Interviewer: What is the starting design, and how does it sit on its target?

The target is a Sphingobacterium lipoprotein chaperone: MKKHGWLLLLSFLLFLSGQQGYAQNDAAKALLNKVSQKYNSYKTIQASFTLAVKQANGGSHADAGTLYLDKANNKYQVSTKNQVLISDSKTQWNIMKAEQEVEVSEASNSTAEINPTNIFTFYTSGFKYALAGAEKVKGMNLSVVELSPVDSKRNYTKIKLRINKTNNQIYDTTVFDKSGNRYTYTLTSQEGNKSLPSSLFTFNKNNYKGFDIVDLR

The starting minibinder has 67 residues: MLFILFIIFILRILYVPYLRRRRDDDDDEDDEERYEEALSFAYEFFSLFYGDDEDAFYEFLERRRRR

A model of the two together, with the target as the first chain:
Amino acid sequence: MKKHGWLLLLSFLLFLSGQQGYAQNDAAKALLNKVSQKYNSYKTIQASFTLAVKQANGGSHADAGTLYLDKANNKYQVSTKNQVLISDSKTQWNIMKAEQEVEVSEASNSTAEINPTNIFTFYTSGFKYALAGAEKVKGMNLSVVELSPVDSKRNYTKIKLRINKTNNQIYDTTVFDKSGNRYTYTLTSQEGNKSLPSSLFTFNKNNYKGFDIVDLR
Amino acid sequence: MLFILFIIFILRILYVPYLRRRRDDDDDEDDEERYEEALSFAYEFFSLFYGDDEDAFYEFLERRRRR
């Protein structure tokens, strides 16, 4: 984690960077607050996503996955091609499918904890906001919002969000880092407040027969 | 919203210690290469969230390893 000084720099840069885009910034921030309120209202989230990384050196990386989140009980499952991470709030299972191994650890460790509350409030502060027009994608009319971090020490220069204003859901997000890499994720499906069976948040070894289980607790 | 990218970061961070153990137990050059690639990729995501700070990155990995 960066040292505590970045919070002071963030506050200072917010003060300096607000001069030219106040009216447009206000509208963009208001839209993001509505988006944040929508996601914060969900007790559960089920989503499918894709990730595309375009590296500055010409390399690329792609992934796809699903997310099941029970916010009230701090339980989750994330599944990608090669990895599944499951937590029932006490225990975490890190399943490496290609290597046929499961690592078991305590979920309440501070190092690798996913905290949905913090993640969904991420973009409501610390940025300069701009409306950047509209785009049509697959019949959806999307508003484009660009976020520039006020803290100049962030390793990214811009975040581009494309938002469906009809339902206040994010279609995709692209992060532009200072090294020239681009990280794009797209929510290919998303459902809030769907009833999720508890079996999603437990490890069932019958689904992973032959896997080596390594208990790191 | 960077939620998905943070989840991918966590997945990569959890994968690095596994590959290191495999590299240490194995003389296979492919395992060393996979470890180095995984380490580099995990650092890309780390720097996105915490800035370009190698010392902080290895400290973050060391705290995960103690578990």
């Amino acid at each position: 984690m960066k040292k505590h000084g970045w919070l002071l720099l963030l506050s200072f840069l917010l003060f300096l960077s607000g001069q030219q885009g106040y009216a447009q910034n206000d509208a963009a921030k208001a839209l993001l607050n509505k988006v944040s309120q929508k996601y914060n209202s969900y007790k559960t989230i089920q989503a499918s996503f894709t990730l595309a990384v375009k590296q500055a050196n010409g390399g690329s990386h792609a992934d796809a996955g699903t997310l099941y989140l029970d916010k009230a009980n701090n339980k989750y499952q994330v599944s990608t091609k090669n990895q599944v991470l499951i937590s029932d709030s006490k225990t975490q299972w890190n399943i490496m499918k290609a290597e046929q191994e499961v690592e078991v650890s305590e979920a309440s460790n501070s190092t690798a904890e996913i905290n949905p509350t913090n993640i969904f409030t991420f973009y409501t502060s610390g940025f300069k906001y701009a409306l950047a027009g509209a785009e049509k994608v697959k019949g959806m009319n999307l508003s484009v919002v660009e976020l520039s971090p006020v803290d100049s020490k962030r390793n990214y220069t811009k975040i581009k969000l494309r938002i469906n204003k009809t339902n206040n859901q994010i279609y995709d997000t692209t992060v532009f880092d200072k090294s020239g890499n681009r990280y794009t994720y797209t929510l290919t499906s998303q459902e809030g407040n769907k009833s999720l069976p508890s079996s999603l948040f437990t490890f069932n070894k019958n689904n992973y027969k032959g896997f080596d289980i390594v208990d790191l607790r | 919203m960077l939620f998905i990218l943070f989840i991918i970061f966590i997945l990569r961070i959890l994968y690095v210690p596994y590959l290191r153990r495999r590299r240490d137990d194995d003389d296979d050059e492919d395992d060393e290469e996979r470890y180095e690639e995984a380490l580099s990729f995990a650092y890309e995501f780390f720097s996105l969230f915490y800035g370009d700070d190698e010392d902080a990155f290895y400290e973050f990995l060391e705290r995960r390893r103690r578990r």

Designer: Its first helix lies along the target's strands, with binder F3, I4, L5, I7 and I8 against a largely hydrophobic surface. Farther along, binder Y18 and R21 meet an acidic patch formed by target E99, E101 and E103. The second helix reaches target Q55, H61 and Y183. All structures and effects here are computed predictions, judged at the interface, and none is measured.

Interviewer: The first step changes the binder's second helix with F41→L and E44→V. What happens?

Designer: Predicted affinity decreases. Originally, F41 rests against target H61 and E44 hydrogen-bonds to target Q55. Valine cannot make that side-chain bond, but the variant has no reliable pose, so the cause stays uncertain.

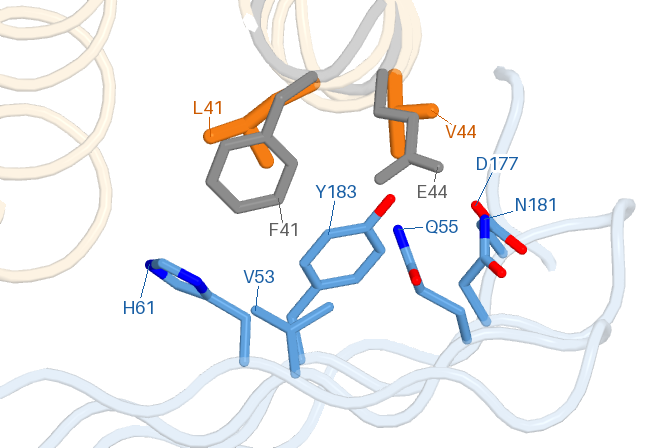
F41→L and E44→V overlaid on the earlier pose near target Q55, H61 and Y183, with old side chains gray, new ones orange and target residues blue. In every panel, a dashed line is a polar contact in that particular model; the text counts only contacts that most of the models share.

Interviewer: What about Y50→W with F60→N?

Designer: The modelled interaction gets much weaker, and the binder cannot be placed confidently. Y50 has no stable target contact, while F60, in the third helix, leans on target T111. Losing that ring might disturb either the contact or the binder's fold. The starting design remains the running best.

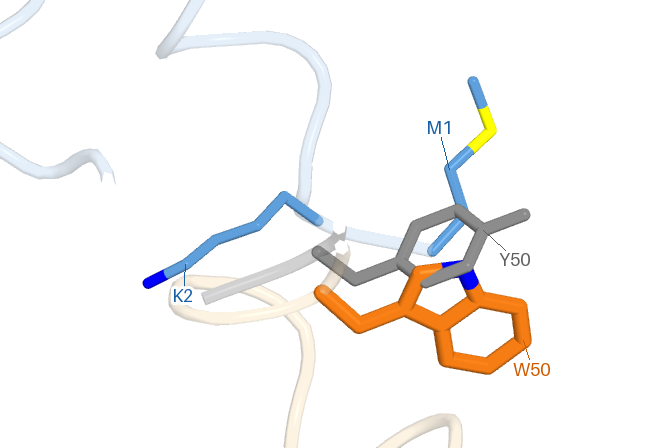
Y50→W overlaid on the earlier pose, near target M1 and K2.

Interviewer: And Y18→R, in the first helix?

Designer: It is predicted to improve binding and becomes the running best. Arginine keeps tyrosine's packing against target M96, E99 and E101, and adds a salt bridge to E101. A long side chain with a positive tip appears well suited to this acidic patch.

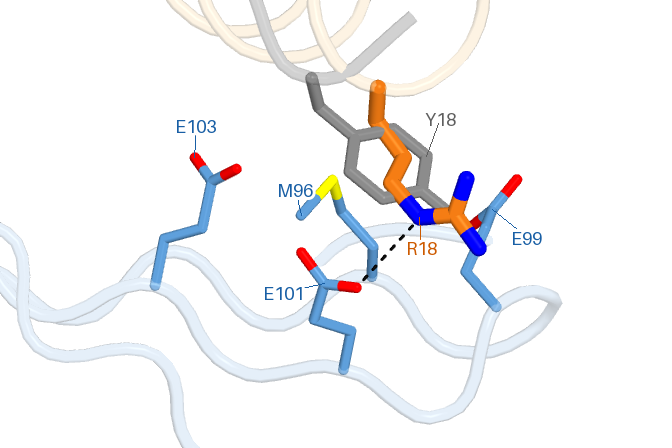
Y18→R beside target M96, E99, E101 and E103.

Interviewer: How does L19→I with E37→D fare?

Designer: It underperforms badly in silico and is dropped. L19 only grazes target E99, and E37 has no lasting contact. The variant's placement is uncertain, and the old contacts don't explain the loss.

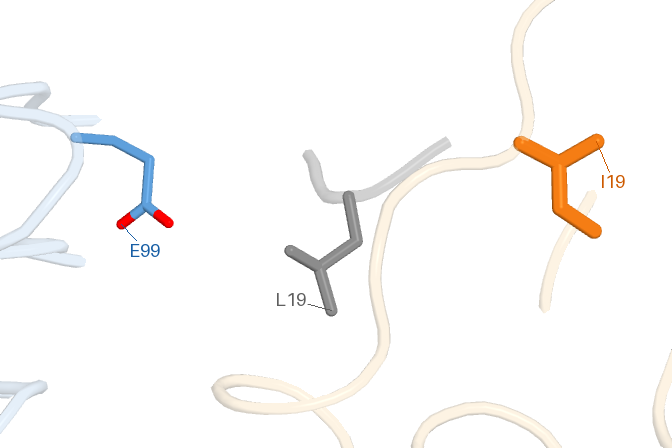
L19→I overlaid on the earlier pose, near target E99.

Interviewer: What do F3→K, R21→Y and R63→A do together?

Designer: Predicted affinity decreases sharply, with no dependable pose. Lysine brings a charge where F3 packs against target L67 and I119, and tyrosine cannot keep R21's salt bridges to target E101 and E103. R63 has no steady partner. Either of the first two substitutions could be costly, but neither is isolated.

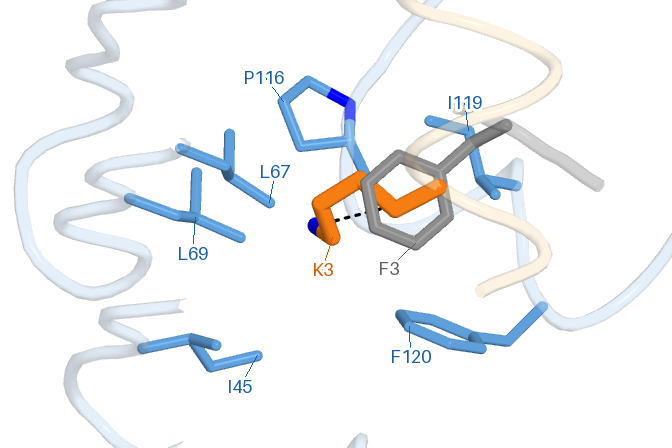
F3→K among target L67, L69, I119 and F120.

Interviewer: And I4→L alone?

Designer: It is predicted to impair binding and is not kept. Leucine still meets target F49 and Y185 but loses L187. Binder M1 also loses a backbone hydrogen bond to target Y123, and binder L5 leaves target Y183. In this setting, the different branching may shift the start of the helix.

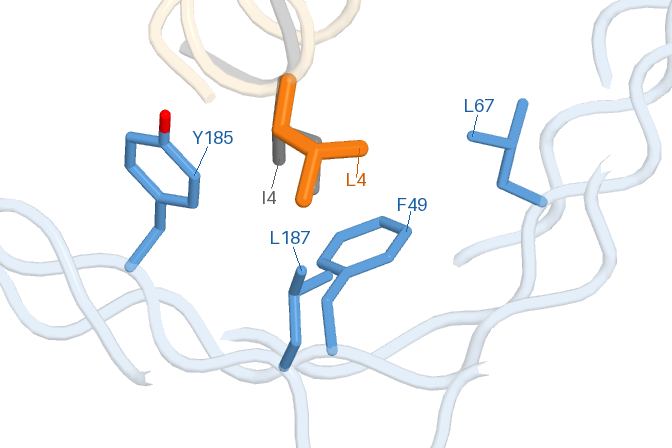
I4→L near target F49, Y185 and L187.

Interviewer: What comes of F6→Y with L11→M?

Designer: The modelled interaction gets stronger, and both carry forward. F6 only brushes target A112 and E113, whereas tyrosine settles against target I114. Methionine keeps leucine's contacts with target Q83 and L85 and also reaches V78, plausibly because it is longer and more flexible. Either could account for the gain.

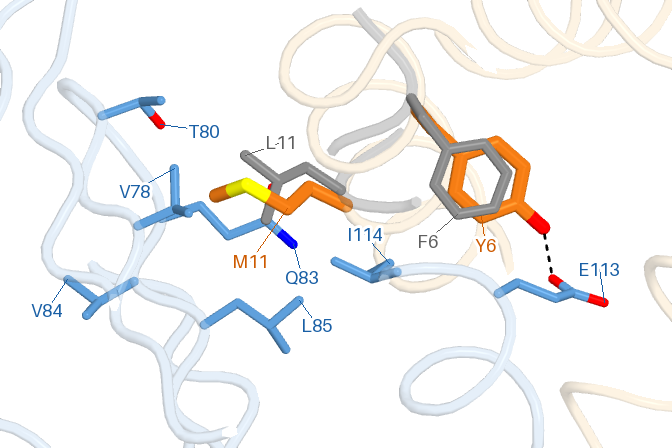
F6→Y and L11→M with target V78, Q83, L85 and I114.

Interviewer: What if I4→L comes with I10→Q?

Designer: The pair outperforms the running best in silico and replaces it. Leucine now reaches target V78 as well as F49 and Y185, and binder F3 gains packing on target Y76, N115 and P116. Position 10 hardly engages the target with either side chain. Since I4→L underperformed alone, its effect may depend on the surrounding residues, or I10→Q may supply the gain.

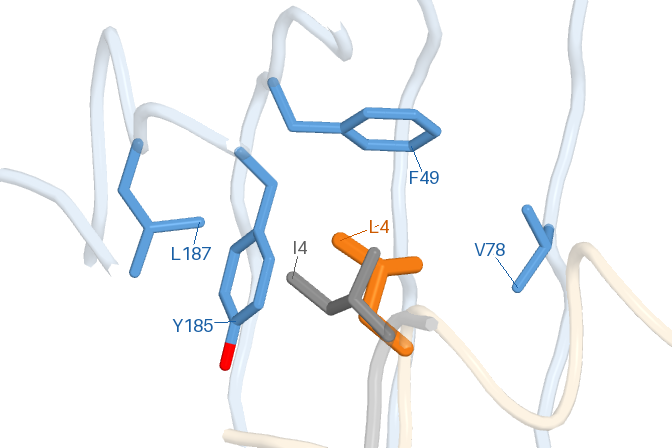
I4→L with target F49, V78, Y185 and L187.

Interviewer: How about I7→V and E37→K?

Designer: Predicted affinity is about the same, so neither is adopted. The smaller valine preserves packing on target Y76 and V78, and position 37 has no steady contact with either charge.

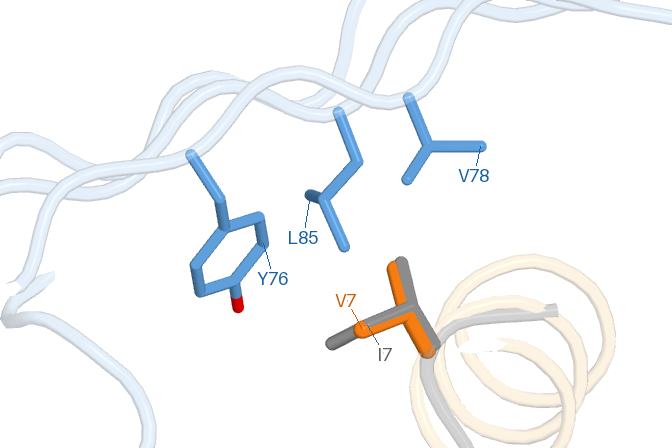
I7→V beside target Y76, V78 and L85.

Interviewer: What happens with F41→L and E44→A?

Designer: Predicted affinity increases, giving a new running best. Leucine contacts target V53 as well as H61. Alanine gives up glutamate's hydrogen bonds to target Q55 and H61, but keeps the backbone bond to target Y183 and packs against that residue. Binder S40 now bonds to Q55. Alanine may suit this helix better than the branched valine tried earlier, although the rest of the binder has changed too.

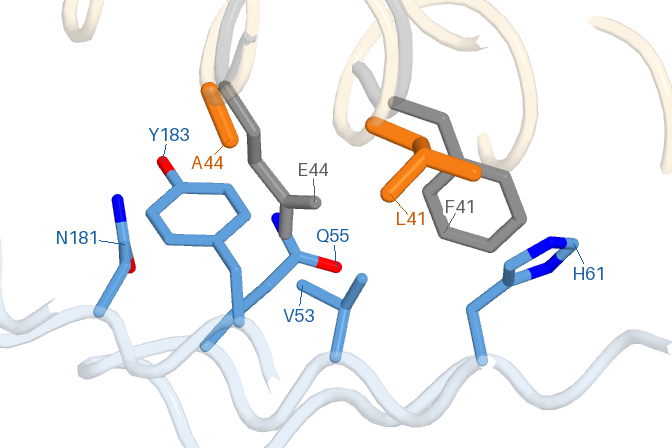
F41→L and E44→A near target V53, Q55, H61 and Y183.

Interviewer: And L14→A, A42→L and F46→Y?

Designer: Together they are predicted to improve binding, and all three stay. Alanine keeps the contact with target N94 and adds M96, perhaps because a small side chain lets the helix sit closer. Positions 42 and 46 have no stable target contacts before or after. Binder M1 also rearranges, gaining a backbone hydrogen bond with target I119 and losing one to Y123. No single substitution can take the credit.

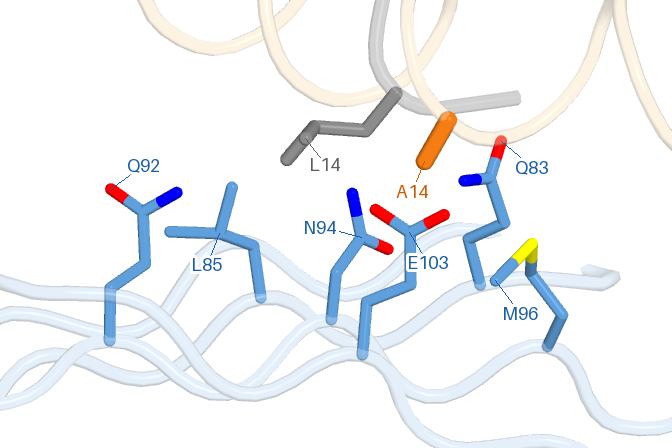
L14→A near target L85, N94 and M96.

Interviewer: What about D30→E with E32→R?

Designer: The modelled interaction is essentially unchanged, and the running best stands. These second-helix positions make no lasting contact with the target in either form.

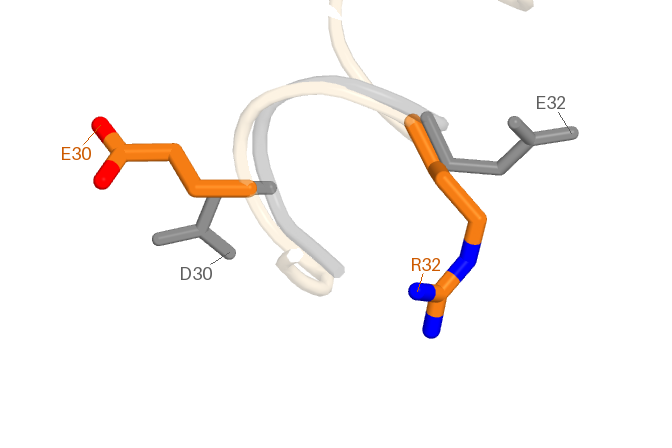
D30→E and E32→R, with no target residue close enough to draw.

Interviewer: How do F3→Y and Y15→F fare?

Designer: They underperform in silico and are set aside. Y3 adds a hydrogen bond to target Y76 and packing on I114, while F15 adds target Q83 and M96 to its contact with E99. However, binder L4 loses target V78 and binder M11 loses target T80. Local gains may come at the expense of fit elsewhere along the helix.

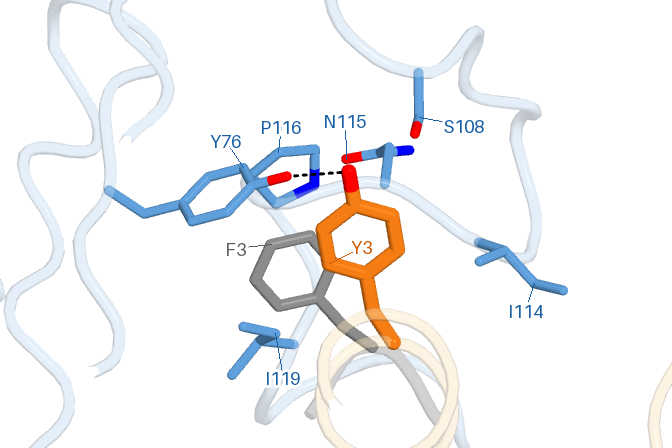
F3→Y among target Y76, I114, N115, P116 and I119.

Interviewer: What about F45→M, F49→S and G51→N in the binder?

Designer: The modelled interaction gets far weaker, so they are discarded. F45 packs on target V53 and Y183, whereas methionine only skims Y183. Serine loses binder F49's contact with target I114, and the loop at position 51 loses a faint touch on target N155. Removing both aromatic rings probably costs hydrophobic packing, though replacing the flexible glycine could also matter.

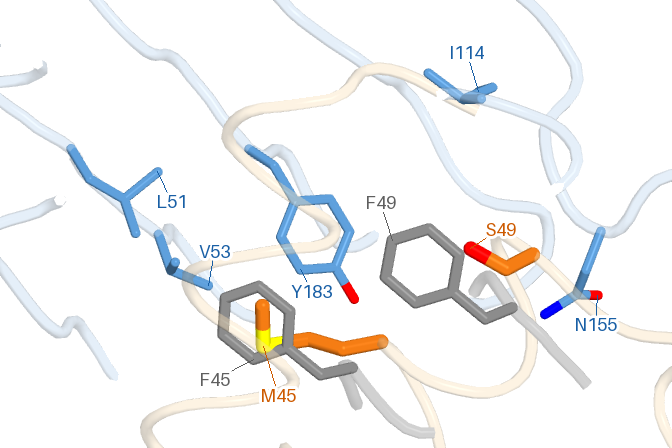
F45→M and F49→S near target V53, I114 and Y183.

Interviewer: And I7→V with Y43→K?

Designer: Predicted affinity holds level, and the running best stays. Valine retains target Y76, V78 and L85, while neither residue at position 43 engages the target steadily.

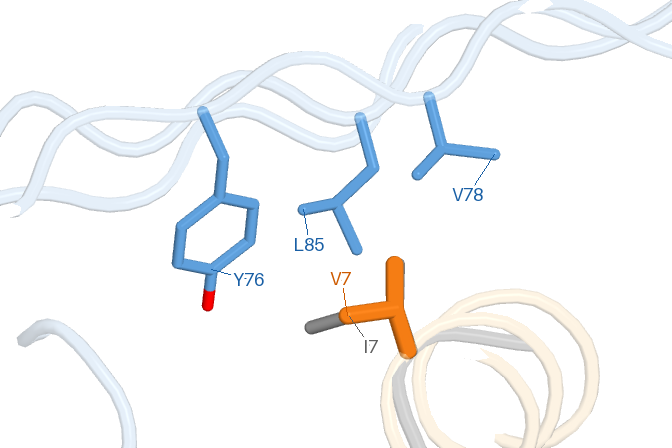
I7→V with target Y76, V78 and L85.

Interviewer: What if I7→V joins P17→V and L61→V?

Designer: It performs about equally in silico and is not kept. Position 7 keeps its partners, and binder positions 17 and 61 have no regular ones. Binder R18 loses its salt bridge to target E103 without an evident net cost.

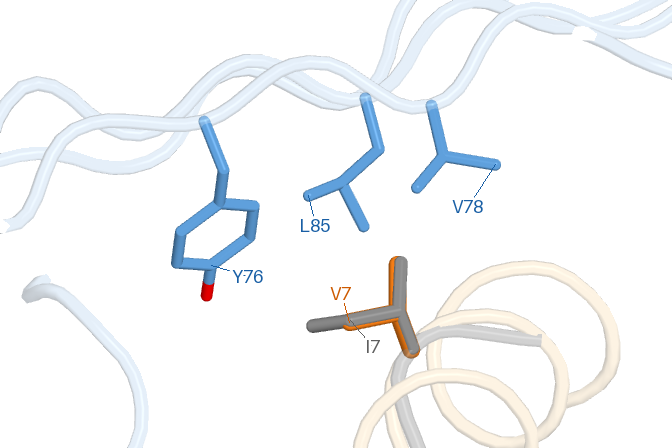
I7→V against target Y76, V78 and L85.

Interviewer: How about I7→V with D28→S?

Designer: Predicted binding is much the same, so nothing is adopted. Valine again packs as isoleucine does, and loop position 28 has no steady target contact either way.

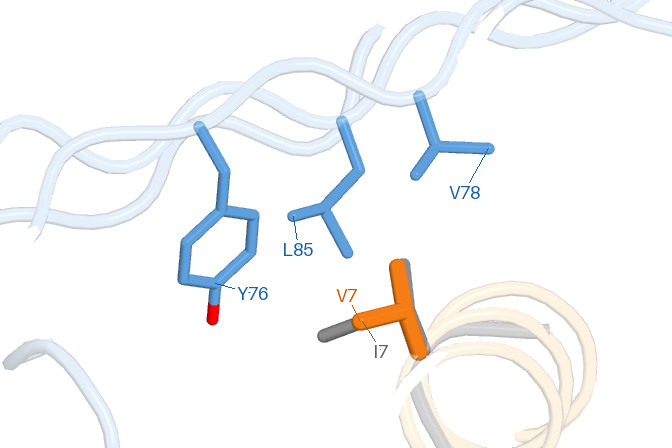
I7→V near target Y76, V78 and L85.

Interviewer: And I7→V with R63→E?

Designer: The modelled interaction is neither clearly stronger nor weaker, leaving the running best in place. Position 7 keeps its packing, and the charge reversal falls at a third-helix position with no stable target partner.

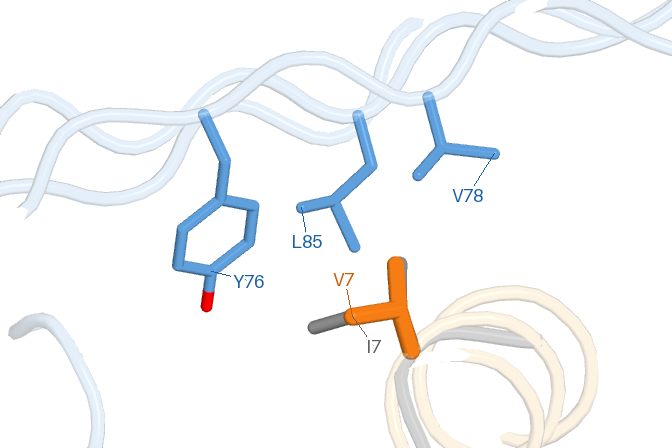
I7→V alongside target Y76, V78 and L85.

Interviewer: Which design is best overall?

Designer: The one reached with L14→A, A42→L and F46→Y. It far outperforms the start in silico, with a confidently predicted interface.

Its sequence is: MLFLLYIIFQMRIAYVPRLRRRRDDDDDEDDEERYEEALSLLYAFYSLFYGDDEDAFYEFLERRRRR

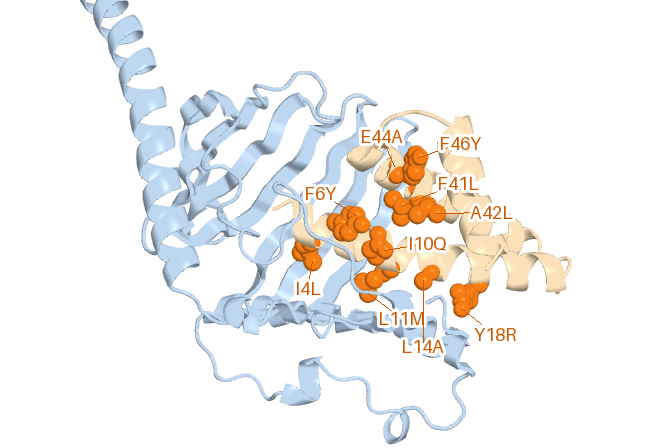
The final complex, with the target pale blue, the binder pale orange and side chains that differ from the start as orange spheres.

Interviewer: What does this target want from a binder?

Designer: The predictions favor a hydrophobic first helix, with binder M1, L2, F3, L4, L5, I7, I8 and M11 covering a surface that includes target F49, Y76, V78, L85, I119 and Y185. Position 7 tolerates valine or isoleucine. Farther along, they favor arginine facing target E101 and E103, with Y18→R the only gain traced to a single substitution. The second helix contributes hydrophobic packing through binder L41, F45, L48 and F49. Tyrosine at binder position 6 and small alanines at 14 and 44 also feature, though each arrives with other changes.

The predictions argue against combinations that put charge at binder position 3 and remove R21, or that strip the rings from positions 45 and 49. Charge changes away from the interface offer little, yet some changes with few target contacts still prove costly, so each substitution needs judging within the whole design.